Researcher: The target is a bacterial GIY-YIG nuclease family protein: MRRDRRSLIREFKETPRPAGVYRVHNTKNDRSLVGSSANLPGILNRHRFALENGSHLDKQLQADWNRHGAKAFEFEVLDELDLHDDPGFDPTDDLGVLRRMWTEKLVASGARLYKESFRGL

The starting design is a 63-residue minibinder: MRRYSRREARRLIRRLRRTARRFARKHPDDEMIVEFRGLRIRWVRLPDGRIDFVIIPFEDEEQ

Here is the predicted structure of the unmutated complex.
Amino acid sequence: MRRDRRSLIREFKETPRPAGVYRVHNTKNDRSLVGSSANLPGILNRHRFALENGSHLDKQLQADWNRHGAKAFEFEVLDELDLHDDPGFDPTDDLGVLRRMWTEKLVASGARLYKESFRGL
Amino acid sequence: MRRYSRREARRLIRRLRRTARRFARKHPDDEMIVEFRGLRIRWVRLPDGRIDFVIIPFEDEEQ
Repeated sequence: MRRDRRSLIREFKETPRPAGVYRVHNTKNDRSLVGSSANLPGILNRHRFALENGSHLDKQLQADWNRHGAKAFEFEVLDELDLHDDPGFDPTDDLGVLRRMWTEKLVASGARLYKESFRGL
Repeated sequence: MRRYSRREARRLIRRLRRTARRFARKHPDDEMIVEFRGLRIRWVRLPDGRIDFVIIPFEDEEQ
């Protein structure tokens, strides 16, 4: 009985989500927005929602979305962070450095990135 | 710049080293240098496929 009462807390416990680095890629001009998140599906849905509603923080990305339409854009995962079994593991710094490495790799290869890709770098 | 205790810095370096090694193993780049949270992360892929890298705190030369 006592252990079962804690199951309400367990039921609201979010299923582990992939964490890592993602890209929103404009296939018309090969420009990309790169970021990281502890919840890759969630952040990609958030970007899509913002673009569909005209409220994305990156004004140039929003303008390109409005001009070329959703079909010009690809939403993809670039890399996933290997999460540990350690309780209380906070991946913030790991995600930050992984995002920095991907950003440097892409720029070094000649990729063009939207301004928000560099926020916090 | 965020200041780290000696213990915090060592833990961060160990975690970042693991993440950097995993990244380098997955990608064919020969060398990469990035700066993150006051650390300079550098690695190079050796001809035998191993990854050699170092994580160095920034120097205090800005004073």

What is the site like?

Modeller: It takes in a helical stretch of the target from Asp93 to Lys105, the strand from Leu78 to Glu80, and nearby loops. The starting design has no reliable placement on the target. All structures and outcomes here are computed, and none has been checked by experiment.

Researcher: What does R22I do in the binder's first helix?

Modeller: It comes out behind the start in the prediction. A charged side chain becomes a branched hydrophobic one, but neither design docks convincingly, so contacts cannot explain the result.

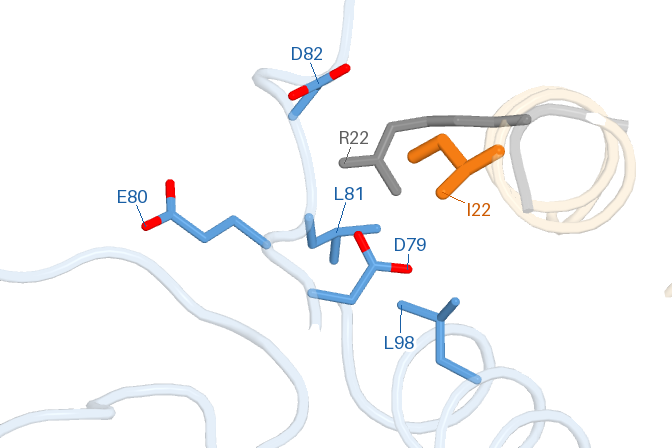
R22I near target Asp79, Glu80 and Leu81, with the old side chain gray, the new one orange and target residues blue. Here and below, any dashes link polar atoms that lie close in one sampled model; the text follows the consensus of the predictions, so the two can differ.

Researcher: And V34G with E35K, in the first strand?

Modeller: Predicted binding is weaker, and the placement stays uncertain. Glycine generally destabilizes strands, but the accompanying charge reversal could also matter.

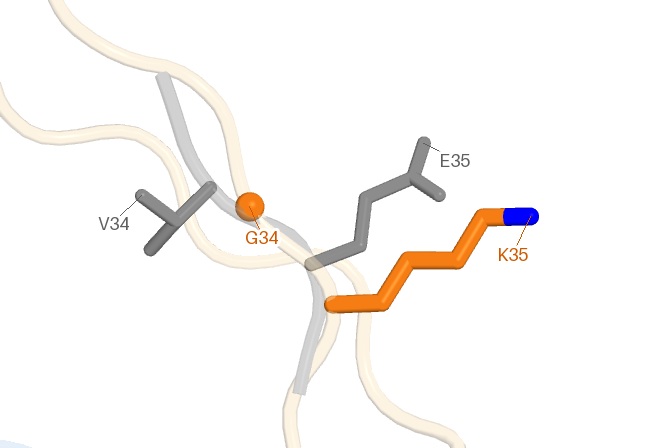
V34G and E35K, with the old binder laid onto the new pose and no target residue close enough to draw.

Researcher: What about V34N with R37Y?

Modeller: The predicted effect is negative. The binder's strand gains a polar side chain and the following loop loses a charge, with no trustworthy interface to interpret.

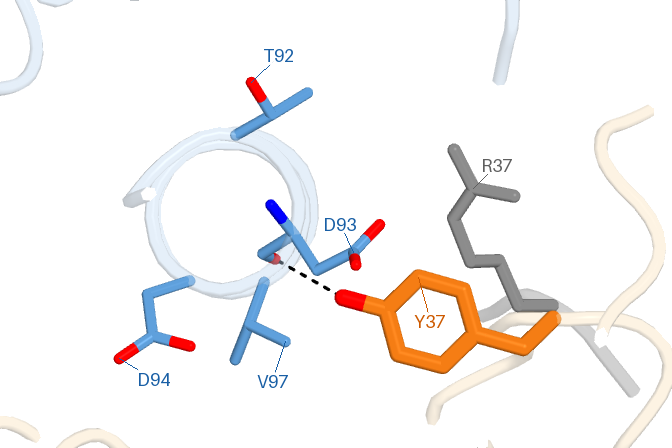
R37Y near target Asp93, Asp94 and Val97.

Researcher: How does R22Y with E35S fare?

Modeller: The pair is predicted to weaken binding. Two charged residues become neutral, and the binder still finds no definite position.

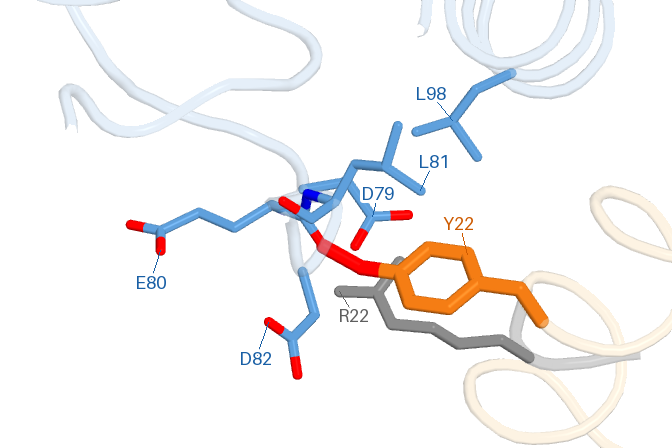
R22Y near target Asp79, Glu80 and Leu81.

Researcher: And F23H with F36E?

Modeller: This variant is predicted to be damaging. Both mutations remove hydrophobic surface, one from the helix and one from the strand, though the docking is too uncertain to show what that costs.

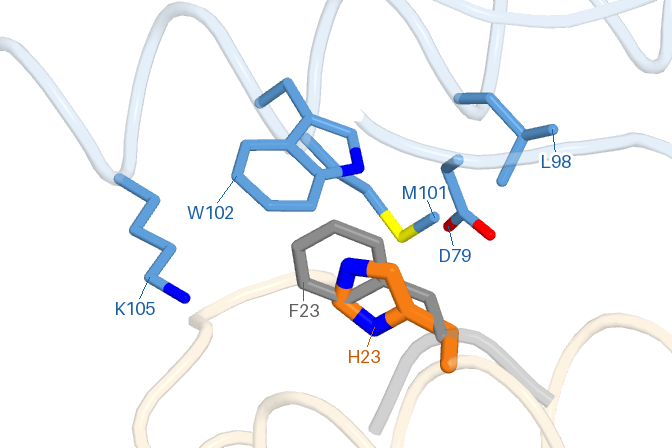
F23H near target Leu98, Met101, Trp102 and Lys105.

Researcher: What happens with T19L and V34I?

Modeller: Predicted binding is stronger, making this the incumbent. The binder now has a defined pose: its helix sets Leu19 against target Asp94 and Val97, and its strand sets Ile34 against target Arg100 and Met101. The larger hydrophobic side chains plausibly cover the target helix better, but neither can be credited alone.

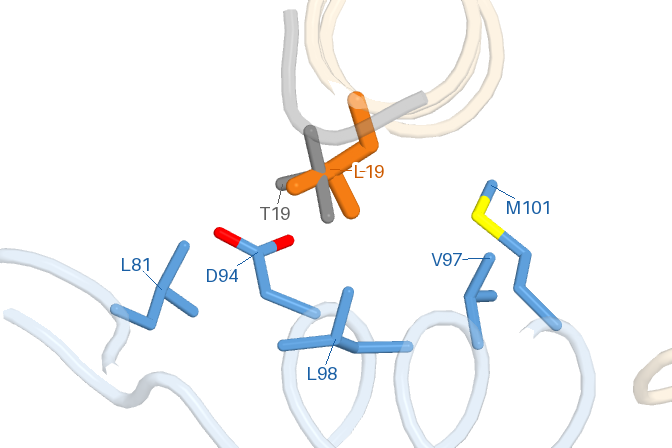
T19L near target Leu81, Asp94, Val97 and Leu98.

Researcher: What about Y4F and F36M on that incumbent?

Modeller: They fall far behind in the prediction, and the pose becomes unreliable. In the incumbent, binder Tyr4 only grazes target Asp93, while binder Phe36 lies across target Asp93, Gly96, Val97 and Arg100. A flat ring may cover the space over that glycine better than flexible methionine, although the two mutations are not separated.

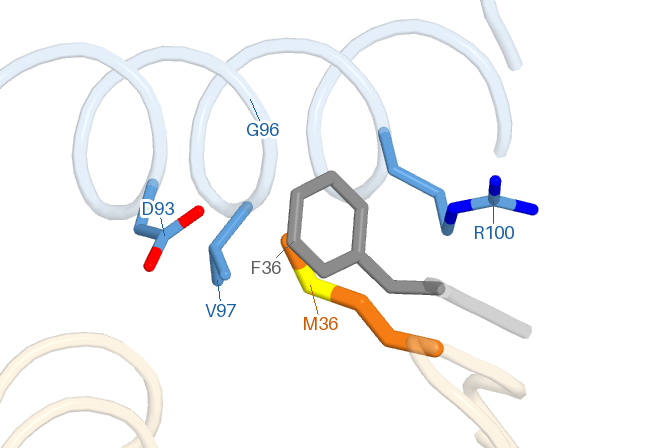
F36M near target Asp93, Gly96, Val97 and Arg100.

Researcher: And I33T, in the first strand?

Modeller: It is predicted to be advantageous and is carried forward. Both side chains merely brush target Glu104. Elsewhere, binder Leu19 gains contact with target Leu81, while binder Trp43 loses target Met101. Threonine suits strands and tolerates water, but the contacts give no clear explanation.

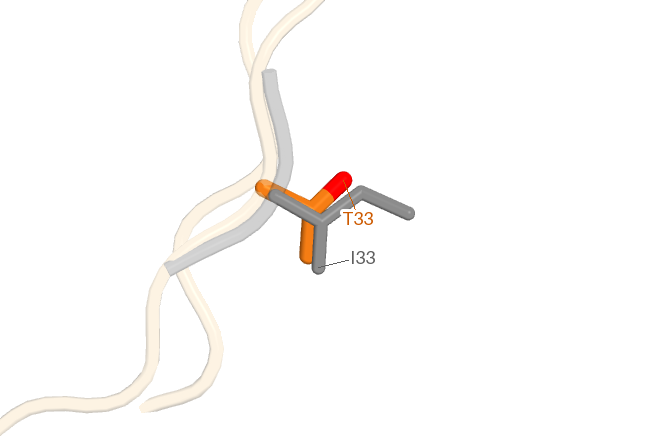
I33T, with no target residue close enough to draw.

Researcher: How about F23Y with D29F?

Modeller: Predicted binding is much weaker, with no dependable pose. The incumbent's Phe23 nestles among target Leu98, Met101, Trp102 and Lys105, and its loop residue Asp29 forms a salt bridge with that lysine. An added hydroxyl may fit poorly in this largely hydrophobic pocket, but the bulky, uncharged replacement at 29 could also contribute.

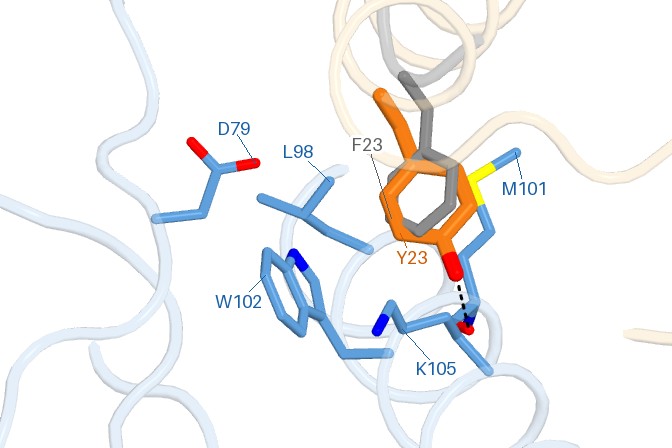
F23Y near target Leu98, Met101, Trp102 and Lys105.

Researcher: What do L19I and I34M do?

Modeller: The predicted effect is strongly negative. Binder Leu19's contacts with target Leu81, Asp94 and Val97, and binder Ile34's with target Arg100 and Met101, give way to an uncertain placement. Both replacements are hydrophobic, which suggests that shape matters at one or both positions.

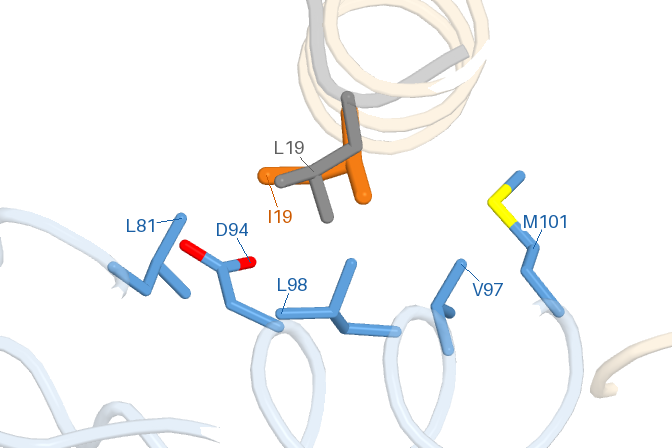
L19I near target Leu81, Asp94, Val97 and Leu98.

Researcher: And R22M by itself?

Modeller: It is predicted to be severely damaging, leaving no settled pose. Binder Arg22 forms a salt bridge with target Asp79, hydrogen-bonds to the backbone of target Glu80 and leans on target Leu81. Methionine can make neither polar interaction, so the charged tip probably matters. Isoleucine and tyrosine, in the earlier variants, lack it too.

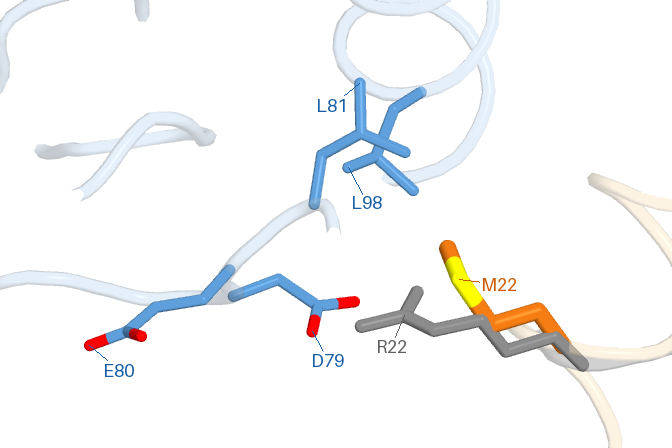
R22M near target Asp79, Glu80 and Leu81.

Researcher: What about F23V alone?

Modeller: That is predicted to weaken binding greatly, and the docking becomes doubtful. Valine is probably too short to span target Leu98, Met101, Trp102 and Lys105 as the ring does. With histidine and tyrosine also appearing in unsuccessful variants, the pocket seems to prefer a large, fully nonpolar side chain.

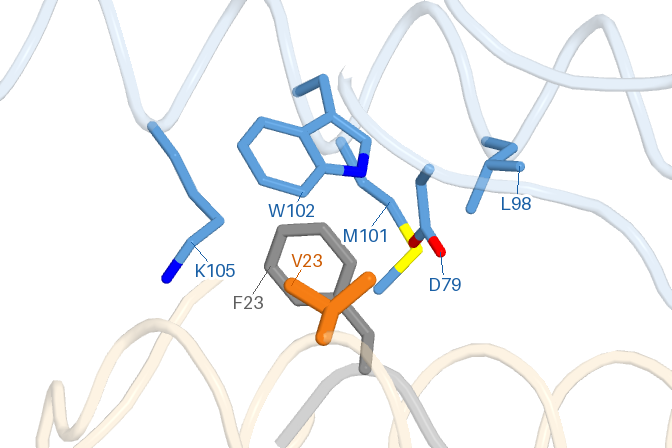
F23V near target Leu98, Met101, Trp102 and Lys105.

Researcher: How do Y4L and R37K fare?

Modeller: They come out ahead in the prediction, and both stay. Binder position 4 gives up its faint contact with target Asp93, while Lys37 rests against that aspartate and keeps the salt bridge, as arginine does. Binder Ile34 also reaches target Glu104, and binder Trp43 regains target Met101. That extra packing may explain the gain, whichever mutation causes it.

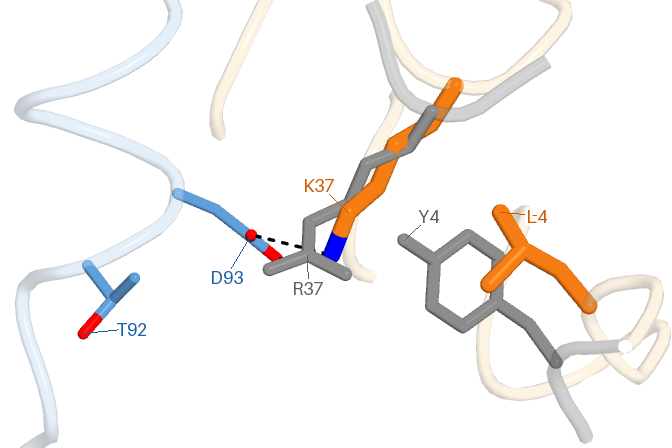
R37K and Y4L, with target Thr92 and Asp93.

Researcher: And K26Y with M32E?

Modeller: Predicted binding is far weaker, and the binder has no secure placement. In the incumbent, Lys26 in the helix pairs with target Asp79, and Met32 in the strand lies against target Met101, Glu104 and Lys105. Tyrosine cannot keep the salt bridge, and glutamate would bring negative charge beside Glu104. Either could be responsible.

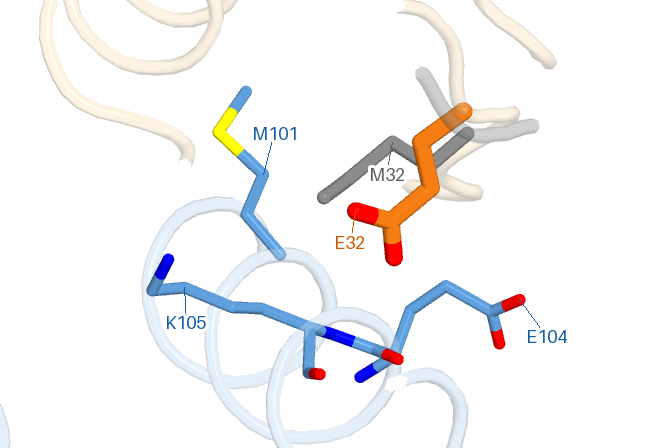
M32E near target Met101, Glu104 and Lys105, with the variant laid onto the earlier design's pose.

Researcher: What about L16M and P28G?

Modeller: The predicted effect is positive, giving a new incumbent. Binder Met16 touches target Val97 just as leucine does, and loop position 28 has no lasting target contact either way. Binder His27 gains a hydrogen bond to target Asp79, and binder Arg22 and Phe23 sit more steadily against target Leu81 and Leu98, respectively. However, binder Arg15 loses its hydrogen bond to target Asp90's backbone, and binder His27 and Asp30 leave target Lys105. A more flexible loop might let the helix resettle.

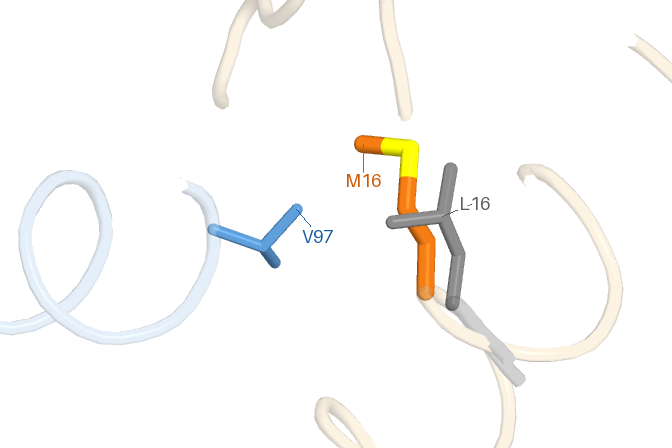
L16M beside target Val97.

Researcher: And R6P, D29V, I51Y and E59S together?

Modeller: The set is predicted to strengthen binding, and all four are kept. Binder Val29 still lies against target Lys105 without aspartate's salt bridge, so that bridge appears dispensable. The other three positions make no consistent target contact before or after. Binder His27 returns to target Lys105, while binder Glu35 loses a backbone hydrogen bond to target Arg100. These shifts do not clearly account for the gain.

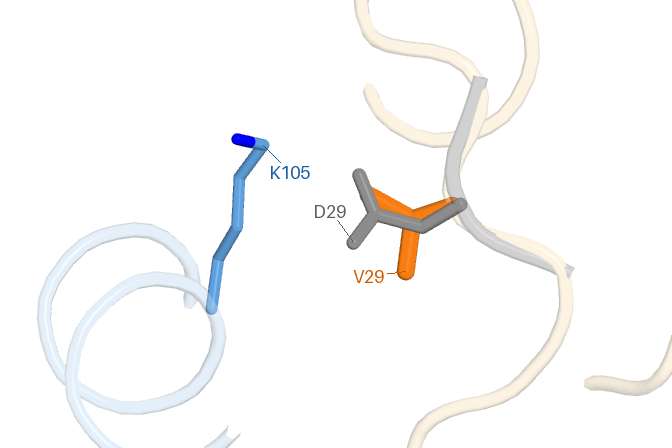
D29V beside target Lys105.

Researcher: What do M16L and A20G do?

Modeller: They are predicted to be tolerated, with essentially no change, so the incumbent stands. Leucine at binder position 16 keeps the contact with target Val97, and glycine at 20, like alanine, only skims target Met101. Methionine therefore seems unnecessary at 16.

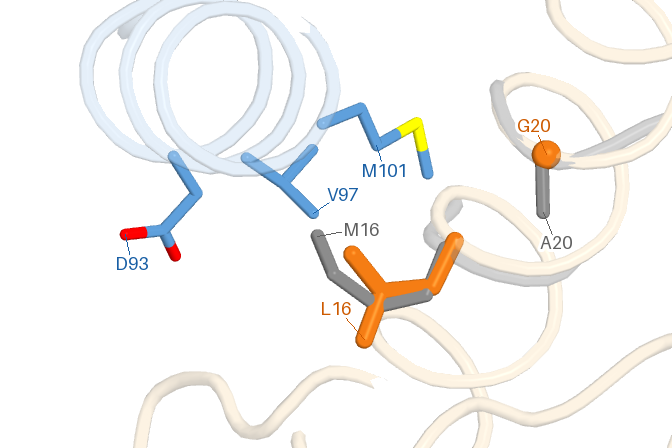
M16L and A20G near target Asp93, Val97 and Met101.

Researcher: Which design is best overall?

Modeller: The incumbent, which combines Y4L, R6P, L16M, T19L, P28G, D29V, I33T, V34I, R37K, I51Y and E59S. It comes out far ahead of the start, with a confidently predicted interface.

Its sequence is: MRRLSPREARRLIRRMRRLARRFARKHGVDEMTIEFKGLRIRWVRLPDGRYDFVIIPFSDEEQ

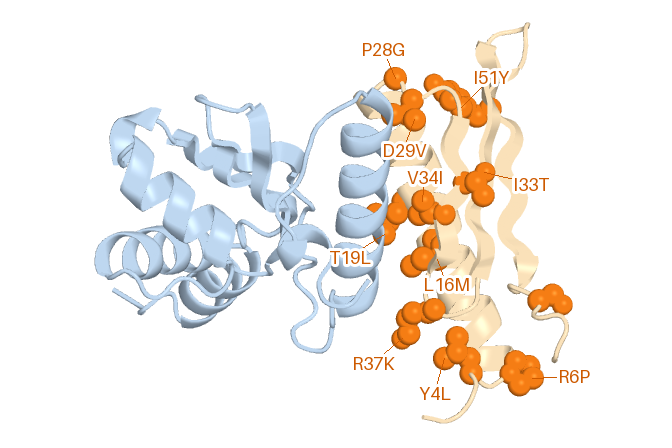
The final complex, with the target pale blue, the binder pale orange and side chains that differ from the start as orange spheres.

Researcher: So what does this target want from a binder?

Modeller: The predictions favor closely fitted hydrophobic side chains over the target helix, around Val97, Leu98, Met101 and Trp102. The binder's helix supplies Phe23, Leu19 and either methionine or leucine at 16. Its strands add Met32, Ile34, Phe36 and Trp43.

Around that core, they favor positive charges facing the target's aspartates: binder Arg22 and Lys26 at Asp79, Arg15 at Asp94, and lysine or arginine at 37 against Asp93.

The clearest things to avoid, each shown by a single mutation, are removing the charge at binder position 22 and shrinking the ring at 23. Paired mutations also caution against polar groups at 23, losing the charge at 26, an acid at 32, and reshaping the side chains at 19, 34 or 36, even when the replacement is hydrophobic.